# Reading a nanobody's interface with FliS

The starting nanobody lies across helices of Chromobacterium FliS, a flagellar export chaperone, touching them with all three binding loops (CDR1, CDR2 and CDR3) and part of its framework.

Target sequence: MEYAAVDNYTRAHVDMRLVGASPVELVLLLTDGLLEELCRVKSHILHQRLAEKEKSVDKCLRILHGLSASLDLERQDSLAHEMDKLYMHCAWKLNDASARLVVEPLDEVIKLTSDIREGWQNAFDENR

Starting nanobody: EVQLVESGGGLVQAGGSLRLSCVASGITSNLFWMAWYRQPPGNERDWVATIIGETTLYADSVKGRFTVSRDNAKNTLYLQMNSLEPEDTATYYCWDAIRQIWGQGTLVTVSS

Folding the sequences together gives this model.
Amino acid sequence: MEYAAVDNYTRAHVDMRLVGASPVELVLLLTDGLLEELCRVKSHILHQRLAEKEKSVDKCLRILHGLSASLDLERQDSLAHEMDKLYMHCAWKLNDASARLVVEPLDEVIKLTSDIREGWQNAFDENR
Amino acid sequence: EVQLVESGGGLVQAGGSLRLSCVASGITSNLFWMAWYRQPPGNERDWVATIIGETTLYADSVKGRFTVSRDNAKNTLYLQMNSLEPEDTATYYCWDAIRQIWGQGTLVTVSS
Repeated sequence: MEYAAVDNYTRAHVDMRLVGASPVELVLLLTDGLLEELCRVKSHILHQRLAEKEKSVDKCLRILHGLSASLDLERQDSLAHEMDKLYMHCAWKLNDASARLVVEPLDEVIKLTSDIREGWQNAFDENR
Repeated sequence: EVQLVESGGGLVQAGGSLRLSCVASGITSNLFWMAWYRQPPGNERDWVATIIGETTLYADSVKGRFTVSRDNAKNTLYLQMNSLEPEDTATYYCWDAIRQIWGQGTLVTVSS
């Protein structure tokens, strides 16, 4: 599936919620979508649904690329650079889990993604 | 006012160890998302390690030799550096991602 298709899906889904949405709410929405899809990858691996696993992995990677592409990396040592490192790590671990058809690296990605969500939530709460 | 103060730097022989500390003051919550960076003399600042929640990540150049940890009761972030090499010579900085603040830095010099 091409990046344009992922962007269209993400934009269409977010457009239904964009009225009144802040960049913070967008990041949390996409992160929650990633968590849901990671759980689907896990289910597909456990139930040996390989075609569906490939589709869910592809969607996860597109969400990760979308999150990474939205970062303002022009700023030195910014939160954006930390997030890029975290997203790249998630992608690497997800590909590893998918290639080996094992769930342990995927459980690590799910936990890290949850921590990323909590980190964003804490950062947003700190600045209220 | 939140401030980060690094300490523990110094001169050490190659193969040696140092433990860096970063004490946060003015914080009433935990150090959920912290990182270590370093700036070698005459070079750009490089990422070293990140701790977020229970997850730790390391740059390839330090993986297996450095360990990041924190003690929330003391509001302190640590960097344990083992098997030091001359290429590890740098000023080391801690960074709080949530509050986007830097410490002052602590110099580590590794002699051959």

All structures and outcomes here are predictions, not measurements. Numbering is sequential along each chain, and residues belong to the nanobody unless assigned to FliS.

## Phe32 to Leu, Gly53 to Thr, Glu54 to Arg, Arg99 to Ile

Problem: Phe32 in CDR1 meets FliS Asp115, Glu118 and Gly119. In CDR2, Gly53 grazes FliS Asp115 and Glu54 touches FliS Lys111. Arg99 in CDR3 pairs with FliS Glu126. What do these mutations do?

Solution: They are expected to reduce affinity greatly, and no reliable pose emerges. Arg54 may repel FliS Lys111, though its effect is not isolated.

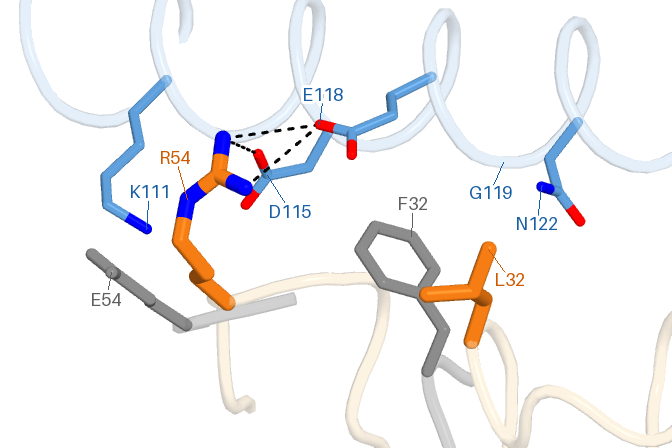
Glu54 to Arg and Phe32 to Leu (old side chains gray, new orange) near FliS Lys111, Asp115 and Glu118 (blue). Throughout, dashed lines are the polar contacts of just the one model drawn; the discussion ignores those that don't recur across predictions.

## Phe32 to Lys, Ala97 to Phe, Ile98 to Tyr, Arg99 to Leu

Problem: Back in the starting design, Phe32 and Arg99 face acidic residues, Ala97 brushes FliS Leu79, and Ile98 meets FliS Asn122, Ala123 and Glu126. How does this set fare?

Solution: It is computed to be favorable and becomes the running best. In a shifted pose, Lys32 forms a salt bridge with FliS Glu118, Tyr98 hydrogen-bonds to FliS Glu118 and Asn122, and Leu99 makes no steady contact. Phe97 reaches FliS Leu79, Gly119 and Trp120, plausibly filling a hydrophobic hollow.

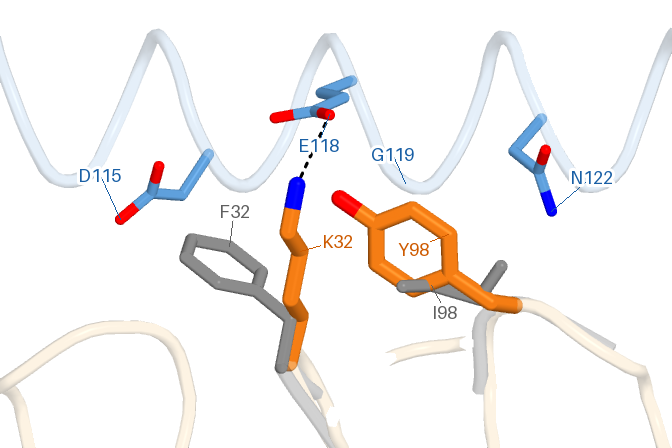
Ile98 to Tyr and Phe32 to Lys near FliS Glu118 and Asn122, with the old binder superimposed.

## Thr50 to Trp, Gly53 to Arg, Thr55 to Asn, Phe97 to Asn

Problem: Thr50 hydrogen-bonds to FliS Glu82, Gly53 skims FliS Asp115, Thr55 touches FliS His89 and Leu112, and Phe97 meets FliS Trp120. What follows?

Solution: The design is computed to be very unfavorable, with no dependable placement. Crowding in CDR2 or losing the Phe97 ring could be responsible.

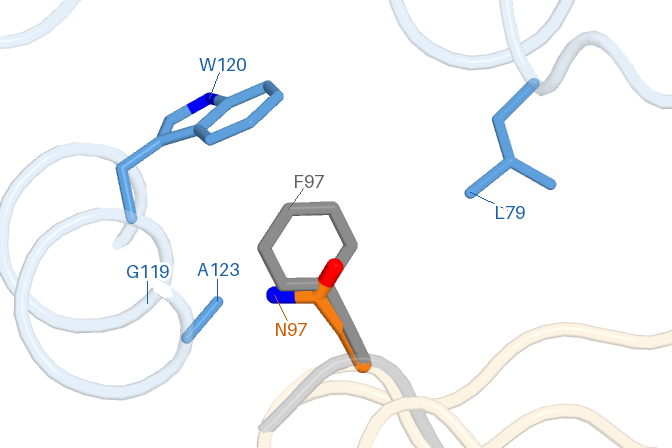
Phe97 to Asn, overlaid on the earlier pose near FliS Leu79 and Trp120.

## Phe97 to Trp

Problem: Phe97 rests against FliS Leu79, Gly119 and Trp120. What does a larger ring do?

Solution: Tryptophan is expected to reduce affinity sharply. The pose becomes uncertain, suggesting that the hollow cannot accommodate it.

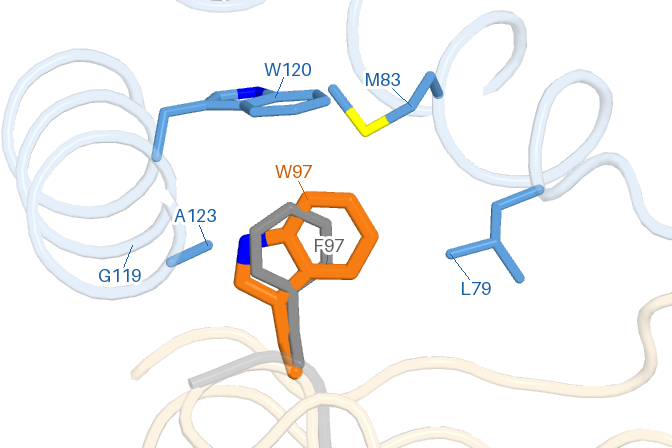
Phe97 to Trp, overlaid on the earlier pose near FliS Leu79, Met83 and Trp120.

## Thr50 to Asp, Leu57 to Arg, Tyr58 to Leu, Phe97 to Ser

Problem: Thr50 bonds to FliS Glu82, Leu57 meets FliS Lys85, Leu86 and His89, Tyr58 grazes that lysine, and Phe97 occupies the hollow. How does FliS respond?

Solution: This combination is computed to be highly unfavorable and cannot be placed reliably. Asp50 and Arg57 may both face like charges.

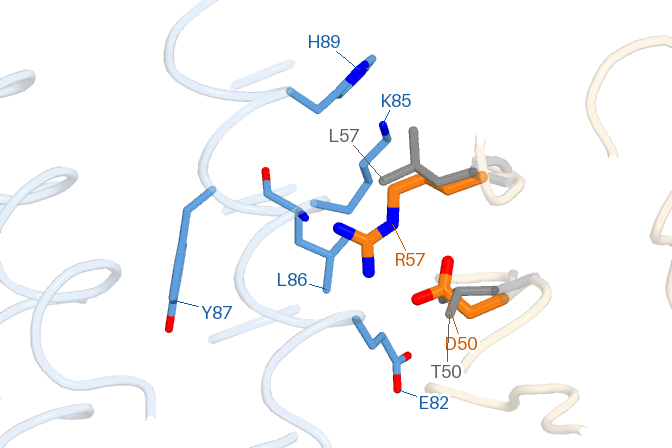
Leu57 to Arg and Thr50 to Asp, overlaid on the earlier pose near FliS Glu82 and Lys85.

## Tyr98 to Asn

Problem: Tyr98 hydrogen-bonds to FliS Glu118 and Asn122. What happens with a smaller polar residue?

Solution: Asparagine is expected to enhance affinity and joins the running best. It bonds to FliS Asn122, while Lys32 adds a salt bridge to FliS Asp115 despite approaching FliS Lys111. Removing the ring may give Lys32 room.

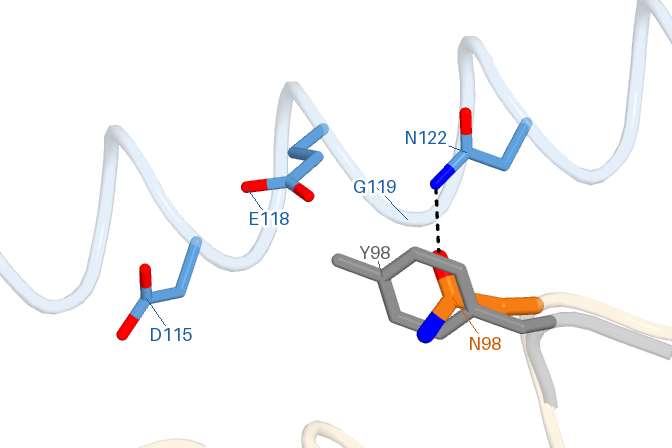
Tyr98 to Asn near FliS Glu118 and Asn122.

## Lys32 to Phe

Problem: Lys32 pairs with FliS Asp115 and Glu118. What if phenylalanine returns?

Solution: Here the reversal is computed to be strongly unfavorable. Phe32 touches both acids and FliS Gly119, but that packing apparently cannot replace the salt bridges in this setting.

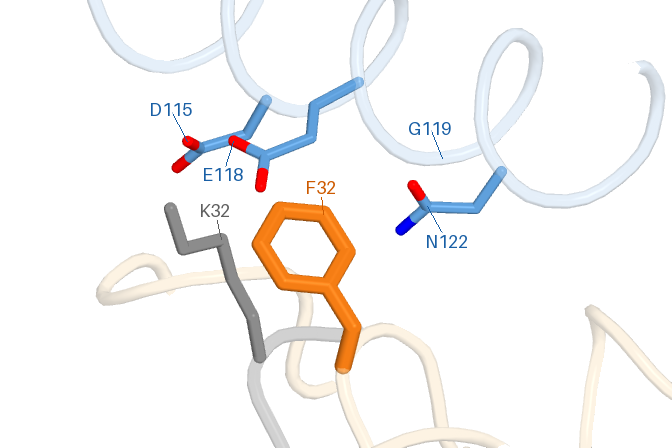
Lys32 to Phe near FliS Asp115 and Glu118.

## Lys32 to Arg, Ile52 to Arg, Gly53 to Arg, Tyr58 to Pro

Problem: Lys32 bridges those acids, Ile52 covers FliS Leu112, Asp115 and Ile116, and Gly53 and Tyr58 make only glancing contact. What does added positive charge bring?

Solution: The mutations are expected to reduce affinity severely, leaving no clear pose. Arginine may suit the hydrophobic patch poorly, and proline may distort the backbone.

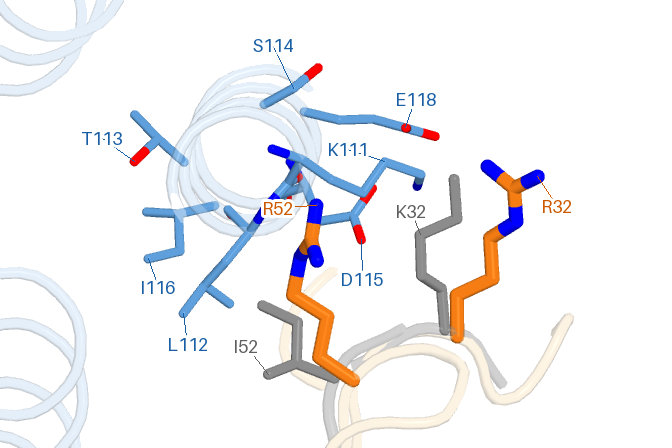
Ile52 to Arg and Lys32 to Arg, overlaid on the earlier pose near FliS Leu112 and Asp115.

## Thr50 to Ser, Tyr58 to Trp, Asn98 to Asp, Gln100 to Arg

Problem: Thr50 and Asn98 bond to FliS Glu82 and Asn122 respectively, Tyr58 brushes FliS Lys85, and Gln100 touches FliS Ala123. What results?

Solution: The result is computed to be very unfavorable. The nanobody sits differently, with Asp98 bonding to FliS His65, which suggests that the earlier interface is disrupted.

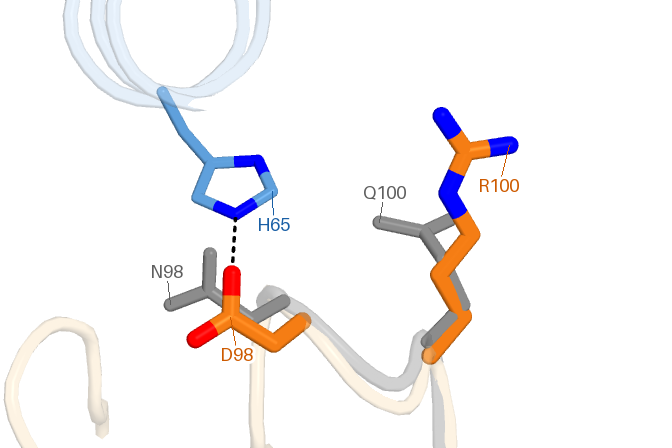
Asn98 to Asp and Gln100 to Arg with FliS His65, the old binder superimposed.

## Thr55 to Ser

Problem: Thr55 leans on FliS Leu112. What does removing a methyl group do?

Solution: Serine here is expected to reduce affinity greatly. It keeps that contact and hydrogen-bonds to FliS Asp115, but the pose shifts and Lys32 loses its bridge to that acid, perhaps a costly trade.

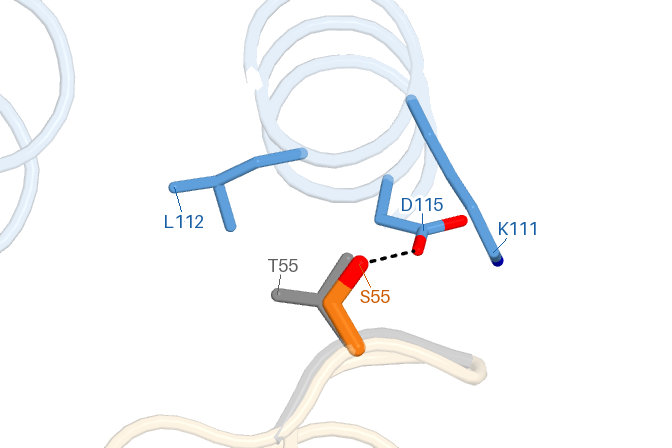
Thr55 to Ser near FliS Leu112 and Asp115, with the old binder superimposed.

## Trp33 to Thr, Leu57 to Ile, Phe97 to Gln, Asn98 to Thr

Problem: Trp33 bonds to FliS Glu82 and nestles among FliS Met83, Leu86, Ile116 and Trp120. Leu57, Phe97 and Asn98 meet FliS His89, Leu79 and Asn122 respectively. How do their replacements fare?

Solution: They are computed to be highly unfavorable, without a trustworthy pose. Losing both rings probably empties the interface's core.

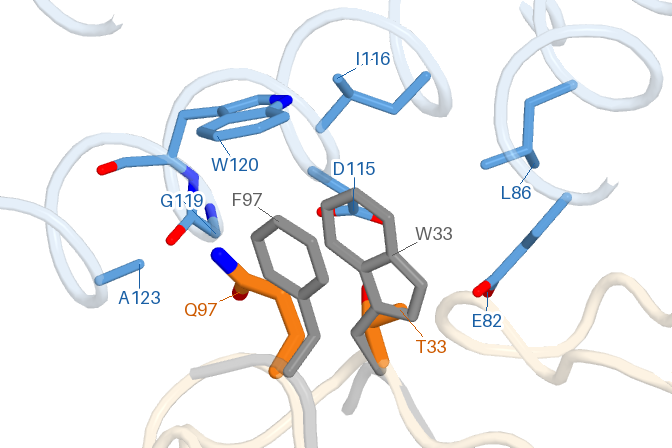
Trp33 to Thr and Phe97 to Gln, overlaid on the earlier pose near FliS Glu82 and Trp120.

## Lys32 to Tyr, Met34 to Ala, Phe97 to Ala, Asn98 to Ile

Problem: Lys32 holds its salt bridges, Met34 has no steady partner on FliS, Phe97 fills the hollow, and Asn98 bonds to FliS Asn122. What changes?

Solution: This set is expected to reduce affinity steeply. The pose shifts, Tyr32 meets FliS Glu118 and Ile98 meets FliS Asn122, but Ala97 only grazes FliS Leu79. Lost packing and charge pairing may both contribute.

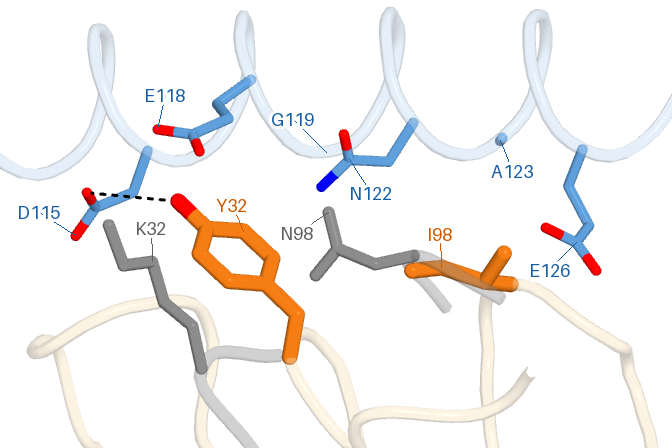
Lys32 to Tyr and Asn98 to Ile near FliS Glu118, Asn122 and Glu126.

## Lys32 to Arg, Trp33 to Val, Thr55 to Ile, Asn98 to Leu

Problem: The old residues engage FliS Glu118, Glu82, Leu112 and Asn122 respectively. What comes of a more aliphatic surface?

Solution: It is computed to be strongly unfavorable, and its placement is unresolved. Valine probably cannot replace tryptophan's broad, hydrogen-bonding ring.

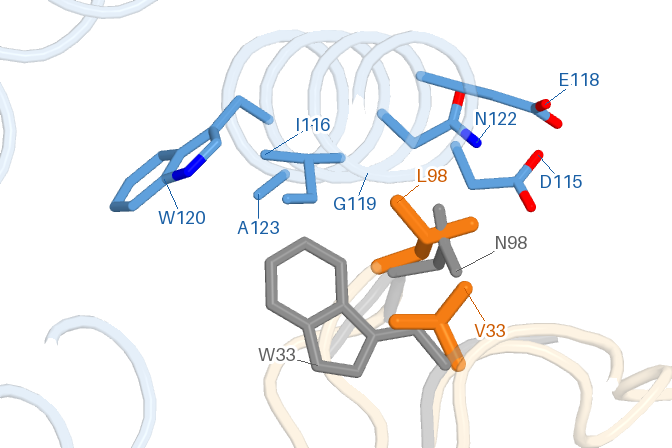
Trp33 to Val and Asn98 to Leu, overlaid on the earlier pose near FliS Ile116 and Asn122.

## Lys32 to His, Trp33 to Arg, Ile52 to Leu, Thr55 to Phe

Problem: Lys32 pairs with FliS Asp115, Trp33 and Ile52 share FliS Ile116, and Thr55 meets FliS Leu112. What is the effect?

Solution: Together these mutations are expected to reduce affinity greatly. No convincing pose appears, possibly because Arg33 brings charge into a hydrophobic site.

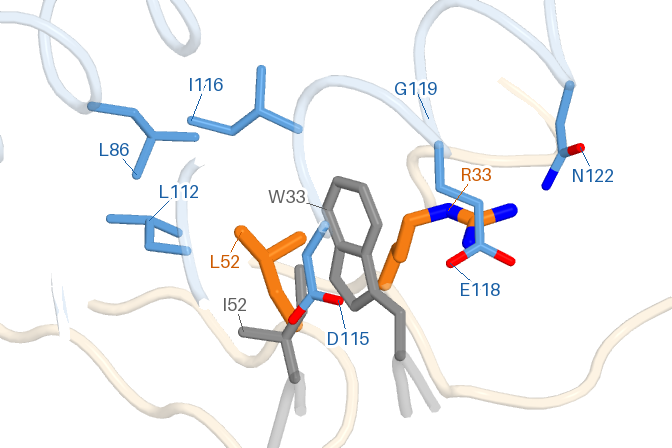
Trp33 to Arg and Ile52 to Leu near FliS Leu86 and Ile116.

## Thr50 to Gly, Tyr58 to Phe, Phe97 to Thr, Asn98 to Asp

Problem: Thr50 bonds to FliS Glu82, Tyr58 skims FliS Lys85, Phe97 meets FliS Trp120, and Asn98 bonds to FliS Asn122. Which way does this go?

Solution: The design is computed to be very unfavorable and lacks a settled pose. Losing the Thr50 hydroxyl and Phe97 ring may explain why.

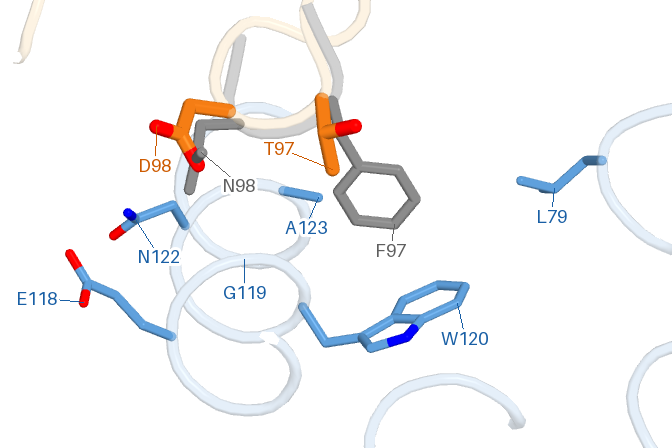
Phe97 to Thr and Asn98 to Asp, overlaid on the earlier pose near FliS Trp120 and Asn122.

## Leu99 to Gln

Problem: Leu99 only brushes FliS Glu126. Does a polar replacement matter?

Solution: Glutamine is computed to be roughly neutral, so the running best keeps leucine. Contact remains marginal, as might be expected at the rim.

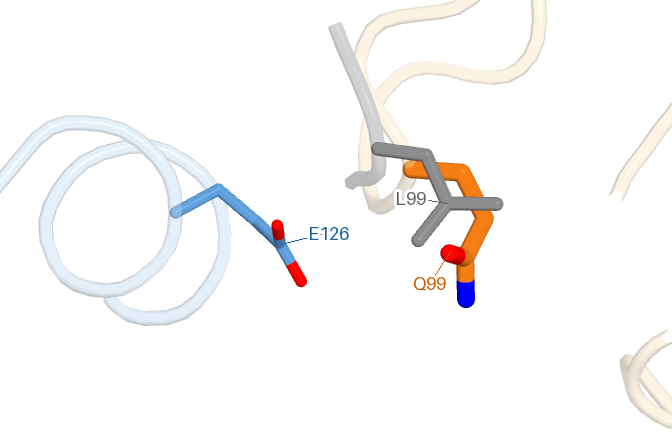
Leu99 to Gln near FliS Glu126.

## Thr50 to Tyr, Leu57 to Val, Phe97 to Gly, Asn98 to Ser

Problem: These positions touch FliS Glu82, Leu86, Trp120 and Asn122 respectively. What does redistributing their bulk do?

Solution: It is expected to reduce affinity sharply, with no credible placement. Tyr50 may crowd FliS Glu82 while Gly97 leaves the hollow empty.

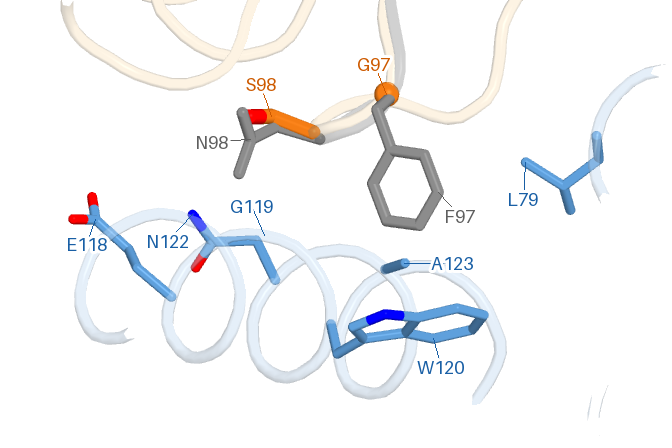
Asn98 to Ser and Phe97 to Gly, overlaid on the earlier pose near FliS Trp120 and Asn122.

## Lys32 to Phe, Ile52 to Val, Thr55 to Ser, Leu57 to Ile

Problem: Lys32 bridges FliS Asp115 and Glu118, Ile52 and Thr55 share FliS Leu112, and Leu57 meets FliS Leu86 and His89. How do these mutations combine?

Solution: The combination is computed to be favorable and becomes the running best. Phe32 lies against FliS Glu118 and Gly119, Val52 touches FliS Asp115, and Ile57 meets FliS His89 and Leu112. Ser55 hydrogen-bonds to FliS Asp115, and Glu54 gains a salt bridge to FliS Lys111. Phe32 and Ser55 are each computed to be unfavorable alone, so their value seems to depend on their neighbors.

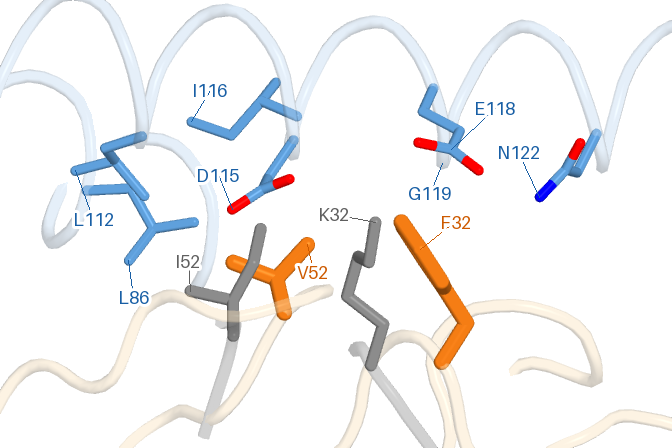
Lys32 to Phe and Ile52 to Val near FliS Asp115, Glu118 and Gly119.

## What FliS wants from a binder

That last design is the best overall, computed to be far more favorable than the start. It carries Val52, Ser55, Ile57, Phe97, Asn98 and Leu99, with Phe32 restored.

Final nanobody: EVQLVESGGGLVQAGGSLRLSCVASGITSNLFWMAWYRQPPGNERDWVATIVGESTIYADSVKGRFTVSRDNAKNTLYLQMNSLEPEDTATYYCWDFNLQIWGQGTLVTVSS

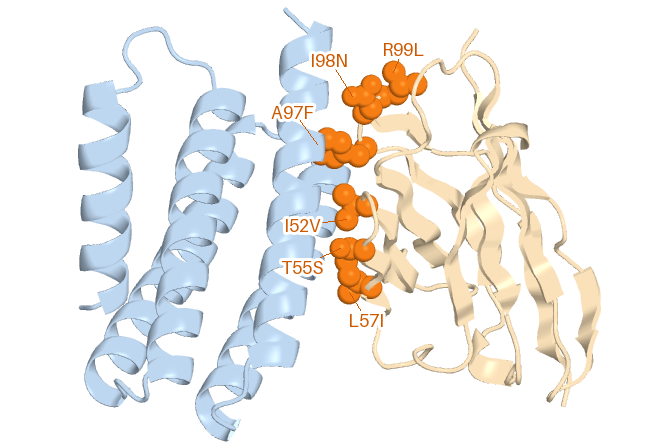
The final complex, with FliS pale blue, the nanobody pale orange and side chains that differ from the start as orange spheres.

The predictions favor an aromatic core, with Trp33 against FliS Met83, Leu86, Ile116 and Trp120, Phe97 against FliS Leu79 and Trp120, and Trp95 beside FliS Ser78 and Leu79. They also favor hydrogen-bond donors around FliS Glu82, supplied by Trp33, Tyr37 and Thr50.

Around that core, they favor compact hydrophobic residues at nanobody positions 52 and 57, a small hydroxyl residue at 55, glutamate at 54 facing FliS Lys111, and asparagine at 98, which ends up bonded to FliS Glu126. Position 32 takes lysine or phenylalanine depending on CDR2, while 99 tolerates leucine or glutamine.

They disfavor enlarging Phe97 to tryptophan. Designs that remove the Trp33 or Phe97 ring, replace Thr50 or put arginine into CDR2 also fare poorly, although those mutations appear only in combinations.